The surface this binder covers on the chemotaxis protein CheX is mostly beta strands and loops, with a helical patch to one side. It mixes small and hydrophobic side chains with clusters of charge. Nothing here has been assayed: the structures and all effects on binding are a model's predictions.

The target: MVITSSLKGVLLDSAKEVFESMVSMTLEETEGQRPDPTGVTLLGTITFAGNLEGCLGVCCDMAGARAIAAGMLCMDSPDELADEDLADAMGEIANMVMGAVKTRIQDNYQSILISIPSVVQGRELRRRPNDGMIQMATTTRVGAEHLVEFSLVYREAAGA

The starting binder, an 83-residue miniprotein and our first working design: RVVVELKPDDVVQVGDARIYRRPTEEEAEEEEEEEEEEEERRRRVLVFVEPRRVGDERIVDLELYNFLTDRSTNVEFVVREER

Predicted complex (target, then binder):
Amino acid sequence: MVITSSLKGVLLDSAKEVFESMVSMTLEETEGQRPDPTGVTLLGTITFAGNLEGCLGVCCDMAGARAIAAGMLCMDSPDELADEDLADAMGEIANMVMGAVKTRIQDNYQSILISIPSVVQGRELRRRPNDGMIQMATTTRVGAEHLVEFSLVYREAAGA
Amino acid sequence: RVVVELKPDDVVQVGDARIYRRPTEEEAEEEEEEEEEEEERRRRVLVFVEPRRVGDERIVDLELYNFLTDRSTNVEFVVREER
């Protein structure tokens, strides 16, 4: 069984759905631009297990996270948000995107278990996949302004 | 190598990085009820911290391990020195 056009398309479609429905923001694919790694970024991450196993990540700088959180909370003045609020938003985004991915692949992968999210805040963060896993990423521009990177590190499992 | 457990609402500082563990909506509701020890164990998150050097760079490896899925997110960051 072949996942049509790889999970990259699924990841992108899932992210678009979540941002349009829960954040009221549109996503546009970029032409190879990446979030600036030298600034402070937030990485929302969540693991999954089943016939498909691995982790999903959502990464952006603090300005992007603030815009996302403001959209989710319908706030006019997001400057009042603390870093913990931004982390909460990023974790919830990872959770919702993973849920949307799970729904889209459920015909091929049943019973996928999803963990609680965690969020890492830091400079020059990089994902480091284990050997034997596929890594993929796509970067989007959110609200015509902020770069957000969505990533998957995964492999097919024998149904452990 | 250092191992730290993240409990709900924990924030842990590792060098310049900060790691957040937030409860899900289900976890928040379950705090009102007694939980079995096994269910609590399944929600545990551990952070493994391992500094290393690669050439002239100092790197910190973070592994965020989730008991529920028995899977980790692996992240690294570079320790920057100022002149």

Each design makes replacements in the binder and is compared with the working design, the best so far.

Problem: Does isoleucine 59 to alanine damage the interface?

Solution: No, binding likely holds. This strand residue only grazes target Arg126, and alanine makes no lasting contact, so there seems little to lose. The working design stays.

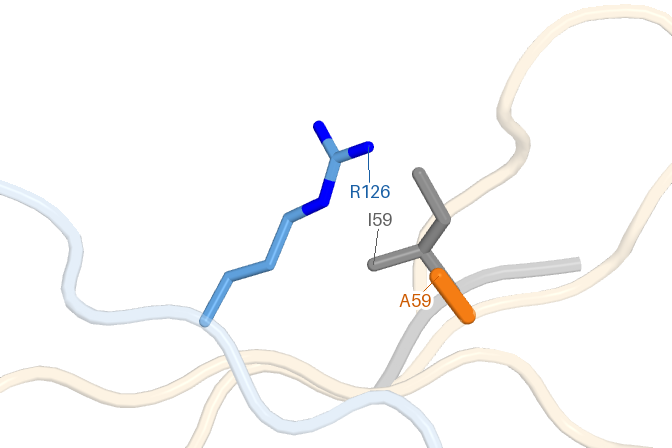
Isoleucine 59 to alanine near target Arg126, with the old side chain gray, the new one orange and target residues blue. In every panel, a dashed line is a polar contact in that particular model; the description keeps to bonds found in a majority of the models.

Problem: Does the valine 75 to tyrosine design bind less well?

Solution: Yes, it is predicted to. The strand valine rests on target Leu125, while tyrosine reaches target Leu43, Thr45, Val120 and Arg127. Binder Thr24, Leu64 and Thr73 lose contacts, suggesting that the ring nudges the partners out of fit. We keep valine.

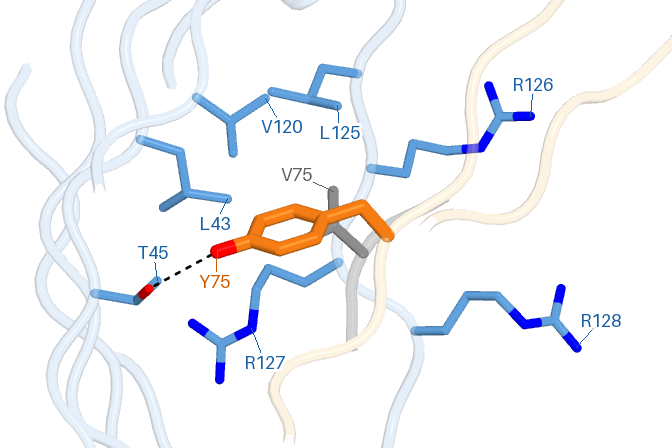
Valine 75 to tyrosine among target Leu43, Thr45, Val120, Leu125 and Arg127.

Problem: Arginine 21 to tyrosine with glutamate 27 to glutamine: better, worse or a tie?

Solution: Better, by prediction. On its strand, Tyr21 keeps arginine's contact with target Ile116 and adds Ser118. In the helix, Glu27 hardly reaches Ile116, whereas Gln27 packs against it and hydrogen bonds to the target's Ser115 backbone. Neutral side chains may suit this uncharged patch, though neither replacement can claim the credit alone. This becomes the working design.

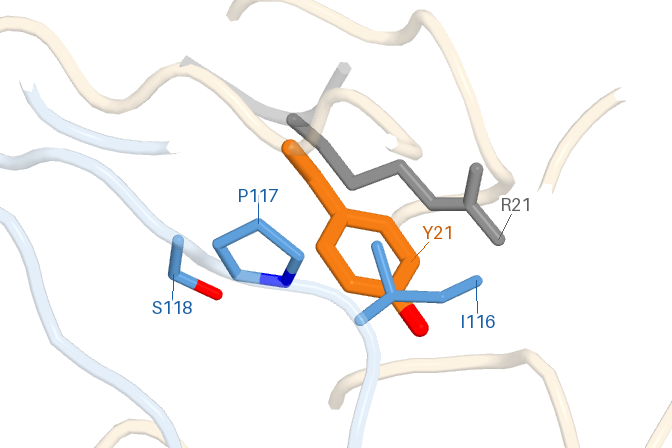
Arginine 21 to tyrosine beside target Ile116, Pro117 and Ser118.

Problem: Does valine 78 to threonine make a stronger binder?

Solution: No, the model rates it about equal. Threonine preserves the branched shape that strands like, trading packing on target Glu124 for a hydrogen bond to target Arg126. Binder Arg22 and Thr73 also lose contacts. Valine stays.

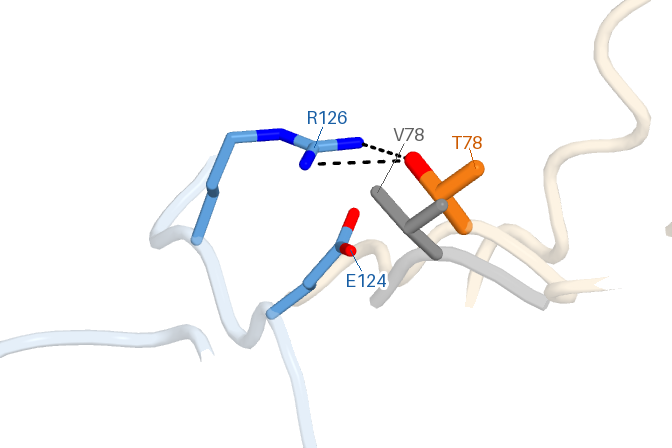
Valine 78 to threonine with target Glu124 and Arg126.

Problem: Can I order alanine 17 to leucine with tyrosine 21 to arginine without losing binding?

Solution: No, binding likely drops sharply. Strand position 17 only skims target Gln121 and Gly122 either way. The restored Arg21 still lies against target Ile116, and hydrogen bonds to Ser118 and the Ile116 and Pro117 backbone. These contacts don't explain the drop, and either replacement could be responsible. Both are discarded.

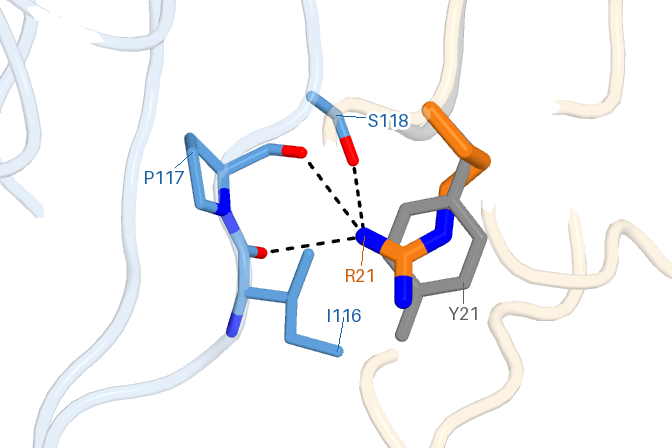
Tyrosine 21 to arginine beside target Ile116, Pro117 and Ser118.

Problem: Does proline 8 to tyrosine with tyrosine 20 to leucine harm the interface?

Solution: Yes, binding likely suffers badly. Loop position 8 loses its faint touch on target Ile116. On the strand, Tyr20 covers target Glu84, Ala87 and Val119 and hydrogen bonds to Gln121. Leucine retains only the Ala87 packing and a backbone bond to Val119. Losing the broad ring may hurt, as may losing proline's rigidity. Neither replacement is kept.

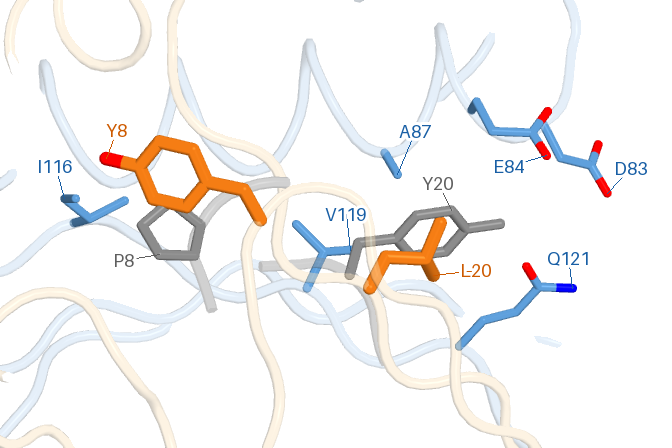
Tyrosine 20 to leucine and proline 8 to tyrosine, with target Glu84, Ala87, Ile116, Val119 and Gln121.

Problem: Does isoleucine 19 to tyrosine with threonine 24 to arginine bind less well?

Solution: Yes, far less well in the model, which cannot place this binder reliably. In the working design, Ile19 brushes target Val119 and Val120 from its strand, and the loop's Thr24 nestles against target Glu92, Asn95 and Pro117. Either larger side chain might crowd its site, but we have no trustworthy structure to check. Both are dropped.

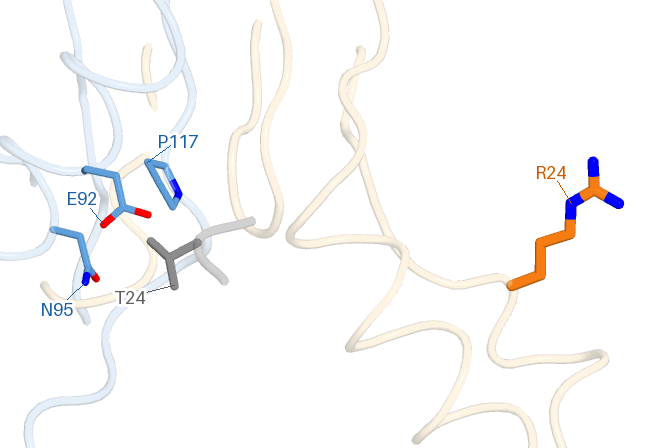
Threonine 24 to arginine, overlaid on the earlier pose, with target Glu92, Asn95 and Pro117.

Problem: How would you tag arginine 71 to valine: better, worse or tie?

Solution: Better, the model says. The strand arginine packs against target Thr47 and forms a salt bridge with Glu53, but also sits near the target's positive Arg155. Valine gives up the bridge and settles on Thr47 and Gly54, while binder Ser72 gains a backbone hydrogen bond to target Asn130. Relief from repulsion and a compact, strand-friendly shape plausibly outweigh the lost bridge. This is the new working design.

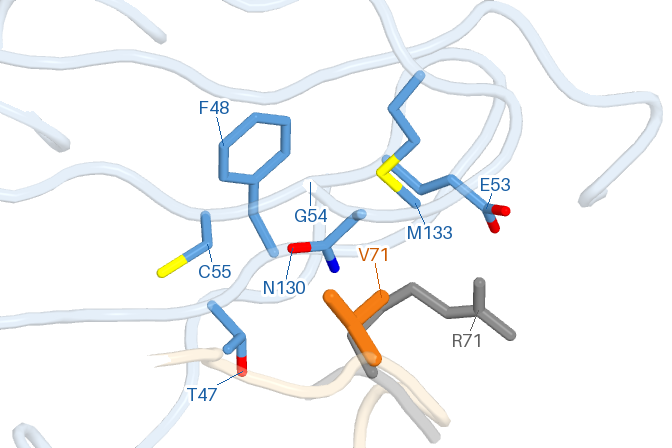
Arginine 71 to valine near target Thr47, Glu53, Gly54 and Asn130.

Problem: Is the proline 23 to methionine design a stronger binder?

Solution: No, it is predicted to be equivalent. Both nonpolar side chains lean on target Ile116 from this loop, apparently doing the same job. Proline stays.

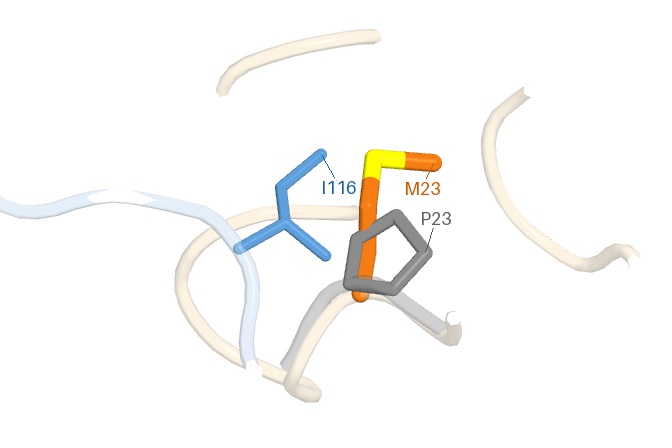
Proline 23 to methionine with target Ile116.

Problem: Can I order leucine 68 to glutamate with valine 71 to leucine and keep binding?

Solution: Yes, binding should hold steady in the model. Loop position 68 goes from scarcely touching the target to packing against its Ser115 and hydrogen bonding to its Ile116 backbone. Leu71 keeps target Thr47 and Gly54 and adds Ala49 and Glu53. Lost packing at binder Pro8 and Phe77 may offset these gains. The working design stands.

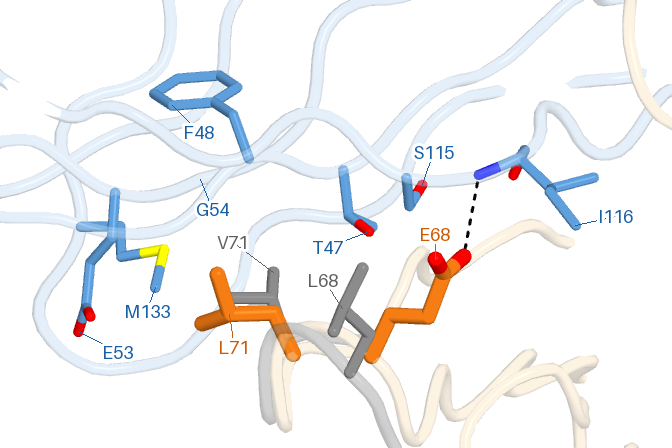
Valine 71 to leucine and leucine 68 to glutamate, with target Thr47, Glu53, Gly54, Ser115 and Ile116.

Problem: Does proline 23 to isoleucine with leucine 62 to threonine damage the interface?

Solution: Yes, likely severely, and no dependable bound structure emerges. Beforehand, Pro23 rests on target Ile116, and the strand's Leu62 only grazes target Val120. Since methionine is tolerated at 23, proline itself seems dispensable. Isoleucine's branching might strain the loop, or Thr62 might weaken the binder's fold. Neither is kept.

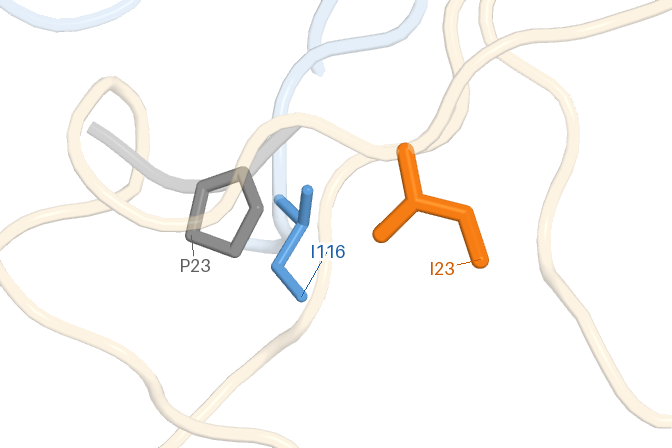
Proline 23 to isoleucine, overlaid on the earlier pose, with target Ile116.

Problem: Does the tyrosine 20 to phenylalanine design bind less well?

Solution: No, it is expected to bind about as well. The hydrogen bond to target Gln121 disappears, but the ring still covers target Glu84, Ala87 and Val119, and the backbone bond survives. The hydroxyl therefore looks optional. Tyrosine stays.

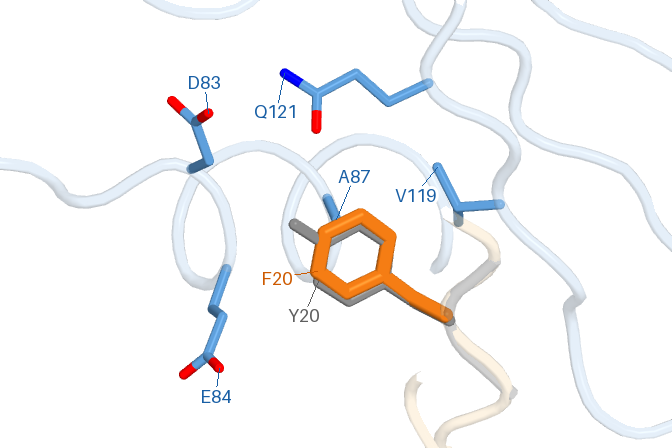
Tyrosine 20 to phenylalanine with target Glu84, Ala87, Val119 and Gln121.

Problem: Threonine 69 to lysine with asparagine 74 to tyrosine: better, worse or a tie?

Solution: Much worse by prediction, with the binder's placement left uncertain. The original Thr69 hydrogen bonds to target Thr47 from a loop and packs against Phe48 and Ala49. Asn74 pairs its strand backbone with target Arg128 and hydrogen bonds to Asn130. Both small polar residues give way to bulk, and either might spoil a close fit. We discard the pair.

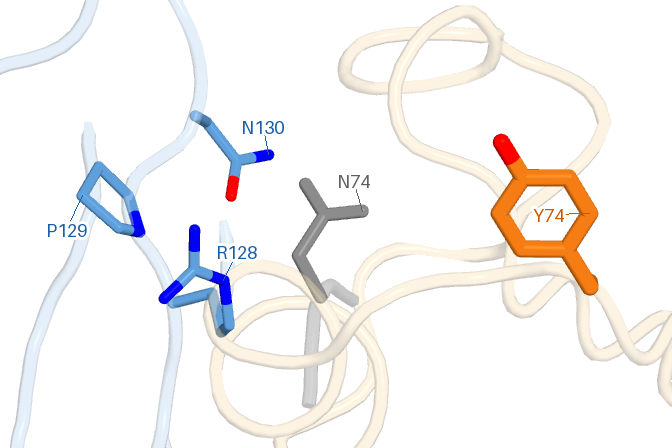
Asparagine 74 to tyrosine, overlaid on the earlier pose, with target Arg128, Pro129 and Asn130.

Problem: Does threonine 73 to serine strengthen binding?

Solution: No, predicted binding is equivalent. Without the methyl group, this strand residue loses target Cys55 but still touches Thr45 and now hydrogen bonds to it, seemingly an even trade. Threonine stays.

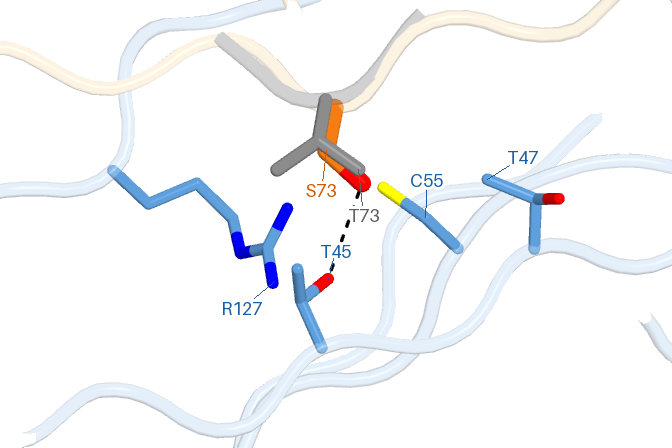
Threonine 73 to serine near target Thr45, Thr47 and Cys55.

Problem: Can I order leucine 68 to phenylalanine with valine 78 to arginine without losing binding?

Solution: Yes, predicted binding stays about level. Phe68 turns a glancing contact into packing on target Leu113, Ile114 and Ser115. Arg78 keeps the backbone bond to target Arg123 and gains a salt bridge with Glu124. However, it nears the target's positive Arg126, and binder Arg80 loses its own bridge to Glu124, so the effects may cancel. The working design is unchanged.

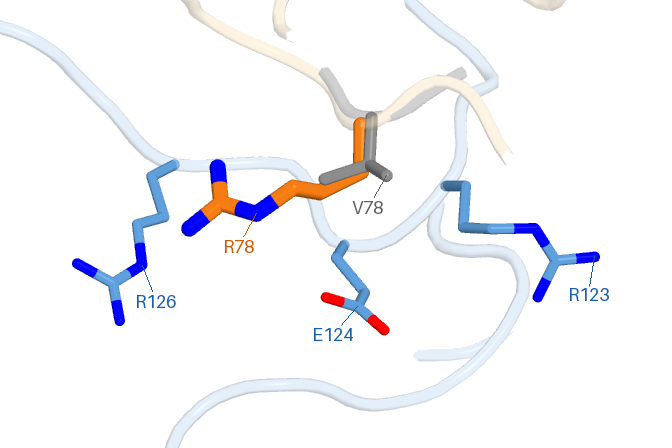
Valine 78 to arginine with target Arg123, Glu124 and Arg126.

The best design overall carries arginine 21 to tyrosine, glutamate 27 to glutamine and arginine 71 to valine. It is predicted to bind far better than the starting binder, with a confidently modelled interface.

Its sequence: RVVVELKPDDVVQVGDARIYYRPTEEQAEEEEEEEEEEEERRRRVLVFVEPRRVGDERIVDLELYNFLTDVSTNVEFVVREER

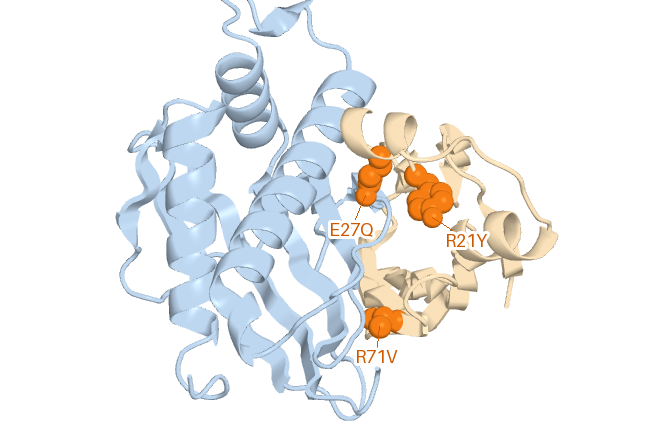
The final complex, with the target pale blue, the binder pale orange and the side chains that differ from the start as orange spheres.

So what does CheX want? The predictions favor backbone pairing along its strands and adjoining loop: binder positions 18 and 20 with target Gln121 and Val119, and positions 74, 76 and 78 with target Arg128, Arg126 and Arg123. Around this framework, binder Asp61 and Glu76 meet the target's arginines, while binder Arg22 and Arg80 meet target Asp88 and Glu124.

The model favors an aromatic ring at binder position 20, Tyr21 together with Gln27 over target Ile116, and a modest hydrophobic residue at 71. Position 23 accepts proline or methionine, 73 accepts threonine or serine, and 59, 68 and 78 show some latitude. Avoid arginine at 71 and tyrosine at 75. Keeping small polar residues at 24, 69 and 74 also looks prudent, though the evidence there comes only from paired replacements.